# Design review: a minibinder for a Methylobacterium DUF1403 protein

The target is a DUF1403 domain-containing protein from Methylobacterium.

Target sequence: MTDPIDPNRSLPASPPALAFPSAPLTWWRTLPPEFLDLTAQRHLRTALLAAPTLRLPGWEAAIRADPAAAIGVALTILAEGVARPGSIDRALSAVLLCAALGDAASRDLLVHVLGRRARRRADLDALRLARRWRGWGHQESSSVIAPGR

Starting binder sequence: SILDKLEEMADKAIERIERVLSSDSSEEVRIFIRILKAFYKYYAKLASEASSSSSSSSSEEIQEIFERVLKVLIEWVKDYREDRERFKKRLRKL

Computed backbone of the complex, before any changes:
């Protein structure tokens, strides 16, 4: 089903109305990075806080955007081989939040995971997302906070 | 110490990644190395917490999990090389 953008909507566009509270947990595999504005990030934080806890050390830090914790938890989940789709989505959603906040290693993990998904499934949507994140990372690495603050 | 051992394993994995991808993809080498360094940081923190008796995990358990995840990451690097050729063939059909 296609949802056309309504040109009469007021003020800044936000993500579509949430169908259910966990919908942002799929955005790592569906949403281009340019749509992860502050409103989308707030929805993502809320979904992470409401999601069932992953039983791994550091999950509390991961959902608060500690990049090492988010990446460590995600790789541990992905390496276990028996991970349920919900656990993968939760773990990669914490990585997505870190990437949206500018963490380079988190972007790199998303690029790898989406690229692997694209290659293994011939999934052109995953390829497009991986390329969008890869270009997003190059743009940000040339964007430096001025020394003066 | 456990931290020295984790660091040694991480350094060897970096060398392994560089060797497996030596033929071309310097950008992909940087991607895998950056991911590995963040992952190392996570387990180094867990190991430090276990040493202080503030964690329920033992140093031995942390080391075992770290080794397992490193092995998987190395397999992903090897798979990347093989999958790249399959994907190129599929794109030519599109």

All structures and binding outcomes here are computed predictions, and none has been checked by experiment.

## Round 1: Leu46Ala

Leu46, in the binder's second helix, rests against Pro57 in a target loop. The Leu46Ala variant is predicted to bind on par with the starting sequence, which remains the working design.

Alanine makes no lasting contact with the target, and binder Tyr42 loses touch with target Ala68. The leucine's contact with the proline appears to contribute little.

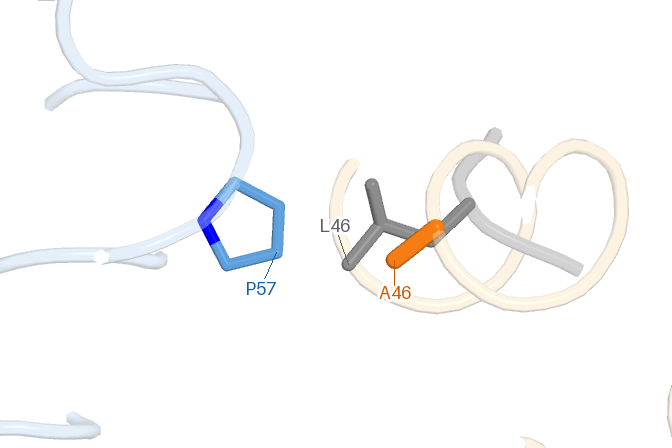
Leu46Ala beside target Pro57, with the old side chain in gray, the new one in orange and target residues in blue. The close-ups each come from a single predicted structure, whose polar contacts are dashed; the discussion ignores those that don't recur across predictions.

## Round 2: Phe39Trp

Phe39, also in the second helix, lies against target Leu75. With Phe39Trp, the modelled binder falls far short of the working design, and the change is dropped.

Tryptophan still meets Leu75, and binder Arg90 gains a hydrogen bond to the backbone of target Arg119. The contacts alone do not explain the loss, though the larger indole may fit poorly against the target helix.

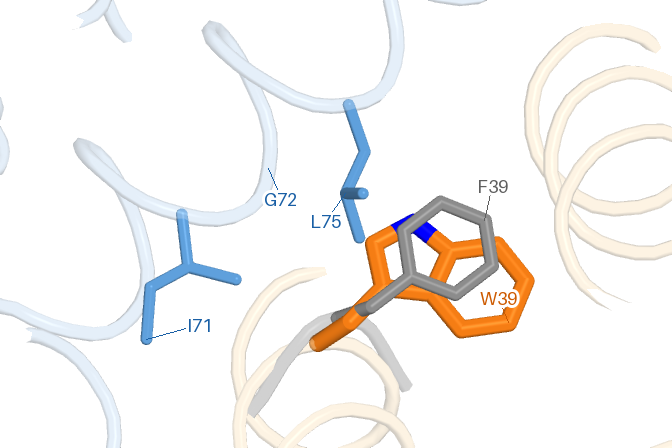
Phe39Trp with target Ile71, Gly72 and Leu75.

## Round 3: Phe32Tyr

Phe32, earlier in the same helix, sits against target His112. The predicted effect of Phe32Tyr on binding is negative, so phenylalanine stays.

Tyrosine keeps that contact and adds a hydrogen bond to the histidine. Elsewhere, binder Tyr42 reaches target Gly58 and binder Ile65 reaches target Thr76. One possible reason these gains do not help is that the hydroxyl gives up more favorable interactions with water than its new bond replaces.

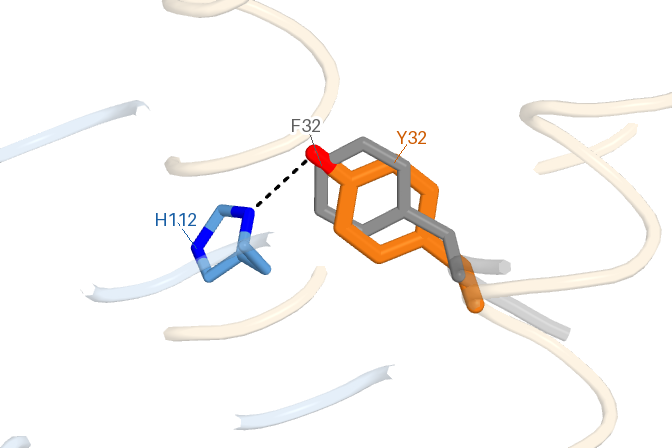
Phe32Tyr next to target His112.

## Round 4: Arg84Phe

Arg84, in the binder's third helix, only grazes target Arg119. Once Arg84Phe is in the sequence, affinity is expected to be about the same, and the working design stands.

The phenylalanine finds no stable partner on the target. This position is probably too peripheral for either a charge or a ring to matter.

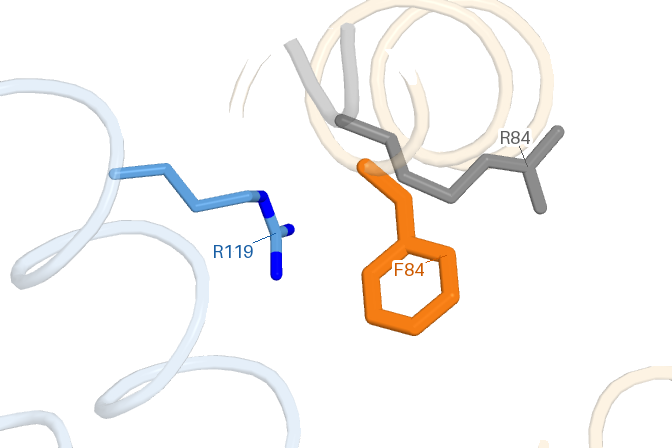
Arg84Phe near target Arg119.

## Round 5: Tyr43Phe + Leu46Phe

In the second helix, Tyr43 hydrogen-bonds to target Thr76, while Leu46 leans on target Pro57. The double variant's predicted binding is level with that of the working design, and neither change is kept.

Without the hydroxyl, Phe43 only brushes Thr76. Phe46 preserves the proline contact, and binder Arg68 now meets target Ala79. The hydrogen bond looks dispensable, although the paired change could mask its loss.

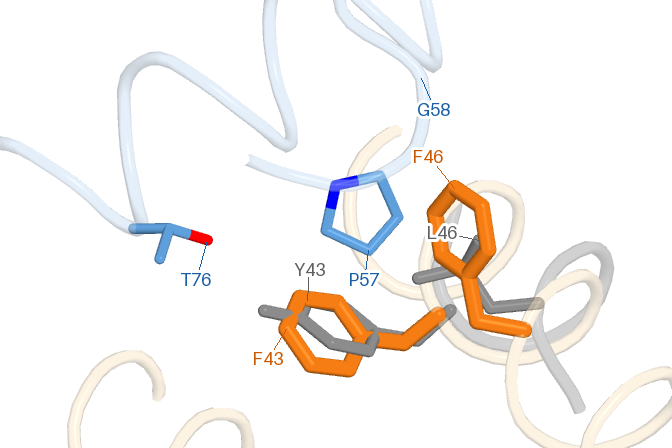
Tyr43Phe + Leu46Phe with target Pro57, Gly58 and Thr76.

## Round 6: Tyr42His

Tyr42, in the second helix, hydrogen-bonds to the backbone of target Pro57 and contacts that residue along with target Ala68, Ala69, Gly72 and Val73. With Tyr42His, the binder is predicted to outperform the working design, and this variant takes its place.

Histidine stays against Ala68, Ala69 and Gly72 but gives up Pro57 and Val73. The gain therefore does not come from added contacts. A compact ring may settle more easily onto this shallow alanine and glycine surface.

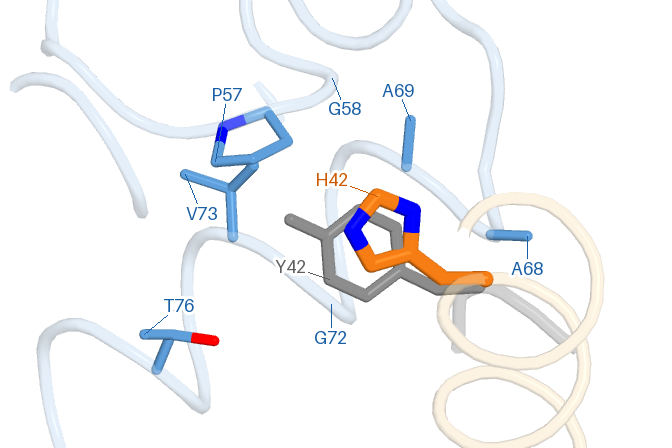
Tyr42His with target Pro57, Ala68, Ala69, Gly72 and Val73.

## Round 7: Phe39Tyr

In the working design, now carrying His42, Phe39 still contacts target Leu75. Phe39Tyr has a negative effect on computed binding and is set aside.

Tyrosine touches target Gly72 as well as Leu75. Farther away, binder Phe87 meets target Leu127, and binder Asp83 loses its salt bridge to target Arg119. Both tyrosine and tryptophan add bulk and a polar group to position 39, which suggests a snug, nonpolar site.

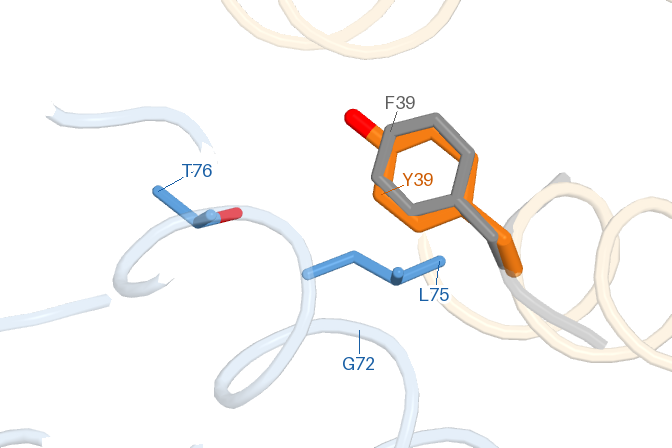
Phe39Tyr with target Gly72, Leu75 and Thr76.

## Round 8: Trp76Phe + Tyr80Phe

These binder residues sit a turn apart in the third helix. Trp76 contacts target Leu75, Leu78 and Arg116, while Tyr80 just skims target Arg119. With both changes in place, predicted affinity is higher, and the pair joins His42 in the working design.

Phe76 lies against target His112, Val113 and Arg116, and Phe80 also meets His112. Binder Phe39 gains target Ile71, while binder Asp79 loses a salt bridge to target Arg120. The smaller, nonpolar rings plausibly nest better around His112, but neither change is tested alone, so the credit belongs to the pair.

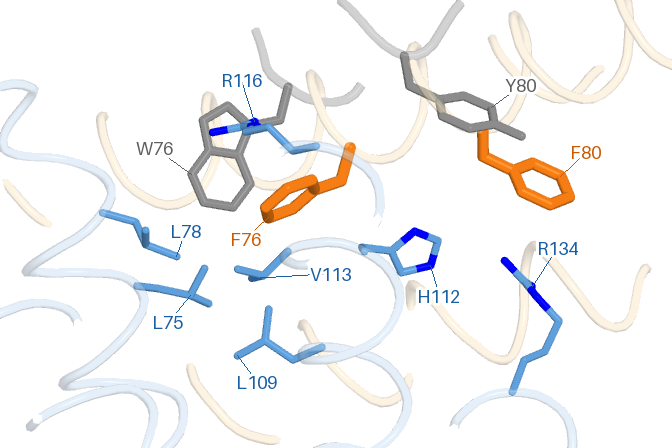
Trp76Phe + Tyr80Phe with target Leu75, Leu78, His112, Val113 and Arg116.

## Round 9: Phe32Tyr

Binder Phe32 now shares target His112 with binder Phe76 and Phe80. In this setting, the Phe32Tyr variant is modelled to bind more weakly than the working design and is not adopted.

Tyrosine hydrogen-bonds to His112 but no longer nestles against it. Binder Phe76 exchanges target Val113 for target Leu75. The hydroxyl again seems a poor trade, and here it may also disturb the neighboring rings.

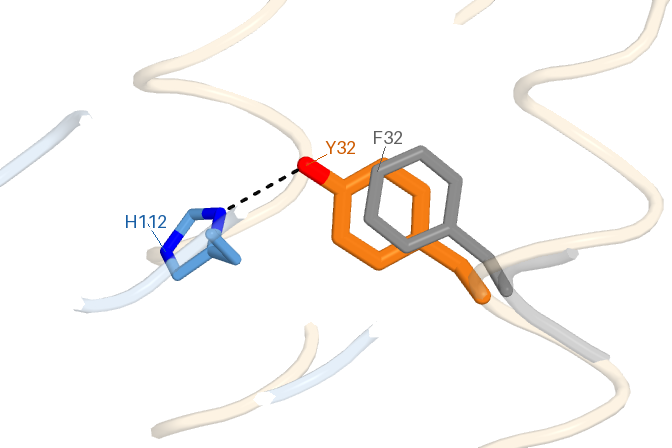
Phe32Tyr beside target His112.

## Round 10: Arg19Lys + Phe32Tyr

Arg19, in the binder's first helix, has no sustained contact with the target, while Phe32 adjoins target His112. With Arg19Lys + Phe32Tyr, the binder is expected to underperform the working design, so both are dropped.

Lys19 also stays clear of the target. Tyr32 both hydrogen-bonds to His112 and rests against it, while binder Phe76 loses target Val113. Tyrosine is the likely cause, since it lowers predicted binding alone, whether or not its ring stays against the histidine.

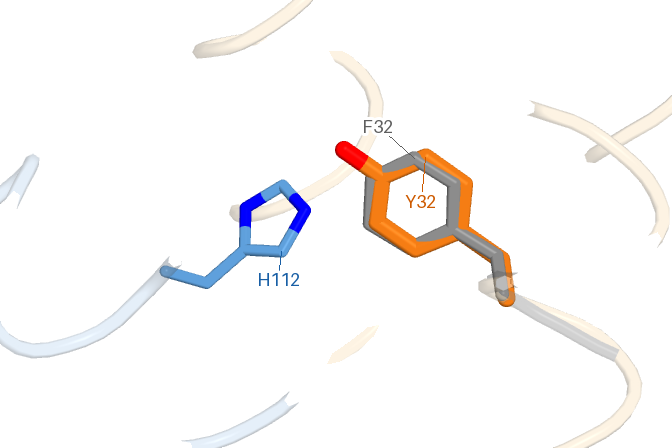
The Phe32Tyr change with target His112.

## Round 11: Ser26Glu

Ser26 lies in the loop before the binder's second helix and does not engage the target. The computed effect of Ser26Glu on binding is neutral, and serine is retained.

Glutamate finds no partner either, so its charge probably just faces solvent. Elsewhere, binder Arg86 is no longer close to the like charge of target Arg119, with no evident benefit.

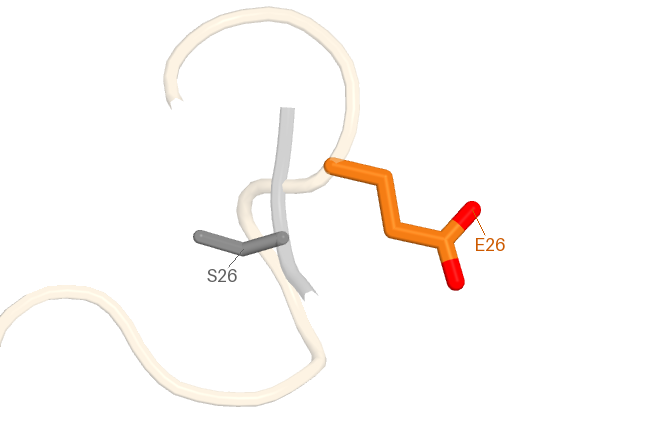
Ser26Glu, with no target residue near enough to be drawn.

## Round 12: Ser55Gly + Arg86Glu

Ser55 sits in a binder loop without a regular target contact. Arg86, in the third helix, brings its positive charge close to target Arg119. Once Ser55Gly + Arg86Glu is introduced, predicted affinity is essentially unchanged, and so is the working design.

Neither new residue holds a contact with the target. Reversing the charge removes a potential repulsion but creates no salt bridge, perhaps because these flexible side chains can simply turn toward water.

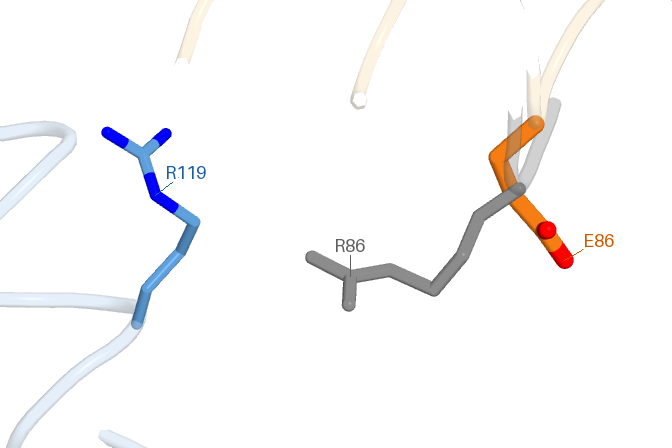
The Arg86Glu change near target Arg119.

## Round 13: Ile65Val + Val69Ser

In the third helix, binder Ile65 contacts target Thr76 and binder Val69 contacts target Leu75. This variant's modelled binding matches that of the working design, and the changes are not carried forward.

Val65 keeps the threonine contact, while Ser69 only lightly touches target Leu75, Thr76 and Ala79. Binder Val72 picks up Leu75, which may compensate. This stretch of the helix seems to tolerate smaller side chains.

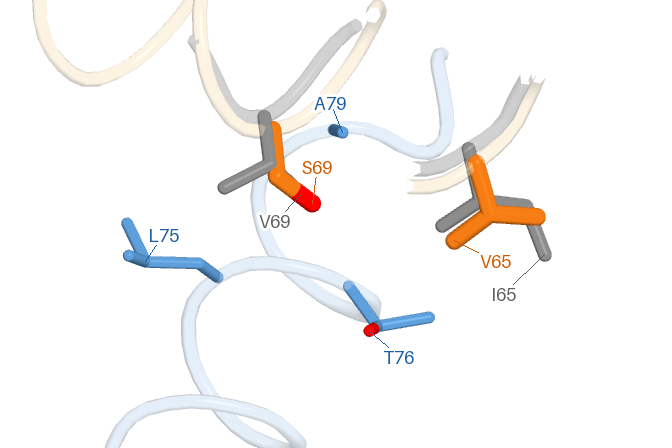
Ile65Val + Val69Ser with target Leu75, Thr76 and Ala79.

## Round 14: Ile35Trp

Ile35, in the second helix, sits against target Asp108 and Leu109. With Ile35Trp, the binder is predicted to perform far worse than the working design, and isoleucine stays.

The model cannot place this variant on the target with confidence, so there are no reliable new contacts to describe. A likely explanation is that tryptophan overfills the space and keeps the helices from seating together.

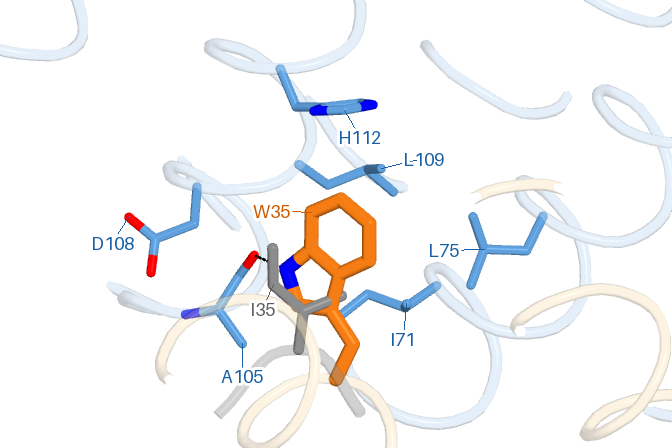
Ile35Trp with target Ile71, Leu75, Ala105, Asp108, Leu109 and His112.

## Round 15: Lys41Met + Arg86Gln

Lys41, in the second helix, makes glancing contact with target Ala68, and Arg86, in the third, lies near target Arg119. Together the changes have a neutral effect on predicted binding, and neither is kept.

Methionine reaches Ala68 no more firmly than lysine, and glutamine has no persistent partner. As with glutamate, removing the positive charge at position 86 brings no visible gain, suggesting that any repulsion is weak.

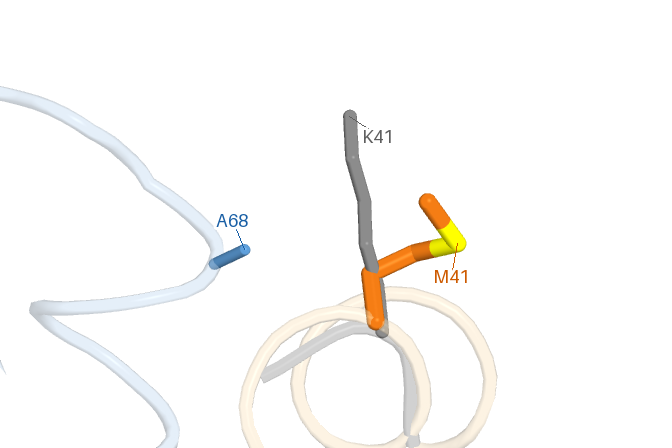
The Lys41Met change beside target Ala68.

## Round 16: Ile31Val

Ile31, near the start of the second helix, lies against target Asp108. With Ile31Val in the sequence, computed affinity stays about where it is, and the working design keeps isoleucine.

Valine preserves the contact. Both side chains are branched and nonpolar, and the extra carbon of isoleucine apparently adds little.

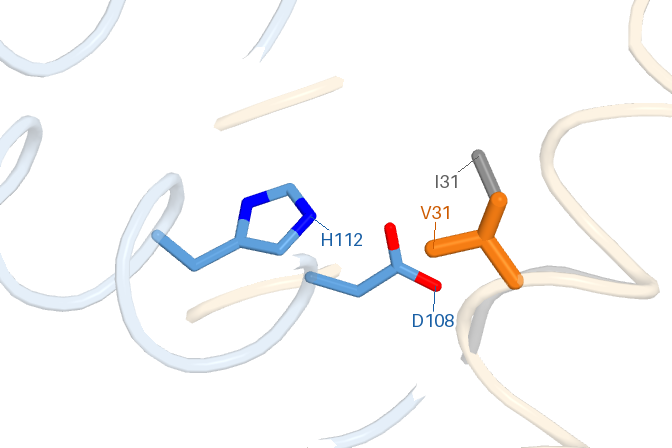
Ile31Val with target Asp108 and His112.

## Round 17: Val72Ala

Binder Val72, in the third helix, fits against target Leu78 and Ala79. The Val72Ala variant is predicted to bind far more weakly than the working design and is discarded.

Alanine still touches Ala79 but no longer reaches Leu78. Binder Arg86 also moves away from target Arg119, a shift that makes no difference in round 11. Removing valine's methyl groups probably leaves a gap in the hydrophobic interface.

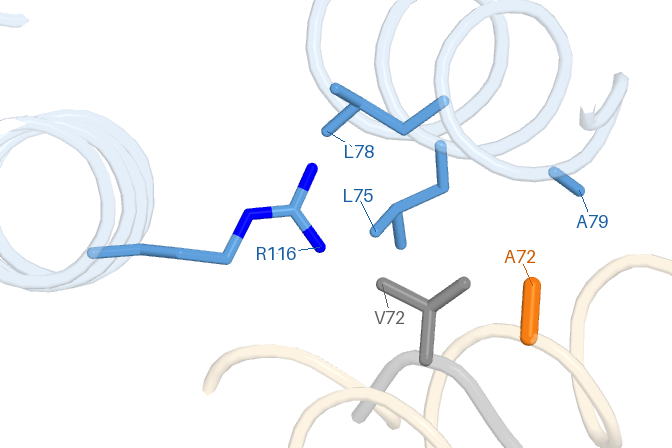
Val72Ala with target Leu75, Leu78, Ala79 and Arg116.

## Round 18: Arg34Lys + Ala38Met

In the second helix, Arg34 forms a salt bridge with target Asp108, lies along target Ala104 and Ala105, and comes near the like charge of target Arg107. Binder Ala38 faintly touches target Ala68, Ile71 and Ala105. With both changes, the modelled binder falls far below the working design, and the pair is dropped.

Lysine keeps the salt bridge and remains near Arg107 but loses the alanines. Methionine presses more firmly on the residues that Ala38 skims, and the binder shifts on the target. Binder Val72, Leu73 and Phe76 gain target Leu75, while binder Ile35 loses target Asp108 and binder His42 loses target Ala69 and Gly72. Methionine may act as a wedge, but its effect cannot be separated from the loss of arginine.

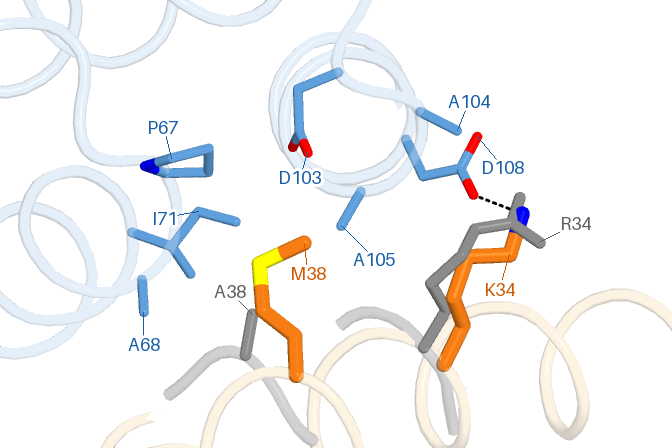
Arg34Lys + Ala38Met with target Ala68, Ile71, Ala104, Ala105 and Asp108.

## The resulting design

The best design is the one from round 8, carrying Tyr42His + Trp76Phe + Tyr80Phe. Its predicted binding is far better than that of the starting binder, and its interface is modelled with confidence.

Final binder sequence: SILDKLEEMADKAIERIERVLSSDSSEEVRIFIRILKAFYKHYAKLASEASSSSSSSSSEEIQEIFERVLKVLIEFVKDFREDRERFKKRLRKL

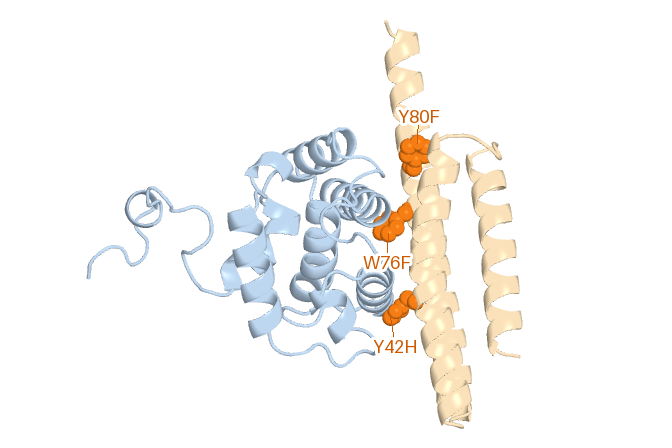
The whole final complex, with the target in pale blue, the binder in pale orange and the side chains that differ from the start as orange spheres.

## What this target wants from a binder

The predictions favor closely fitted, mostly nonpolar side chains on the binder's second and third helices. The positions that appear to carry the interface are Phe32 against target His112, Ile35 against target Asp108 and Leu109, Phe39 against target Ile71 and Leu75, and Val72 against target Leu78 and Ala79. The models also prefer histidine to tyrosine at binder position 42, over target Ala68, Ala69 and Gly72, and phenylalanines at binder positions 76 and 80 together, around target His112.

Binder Arg34 and Ala38 are best retained, although they are only tested jointly. Arg34 pairs with target Asp108, and binder Asp79 and Asp83 pair with target Arg119, but no round isolates the value of these salt bridges. Binder positions 26, 31, 41, 43, 46, 55, 65, 69, 84 and 86 accept the substitutions tried, several only in pairs, with little predicted effect.

The predictions argue against tryptophan at binder positions 35 and 39, tyrosine at 32 and 39, and alanine at 72. On this target, they favor a side chain of the right size and polarity over one that merely adds a hydrogen bond or another contact.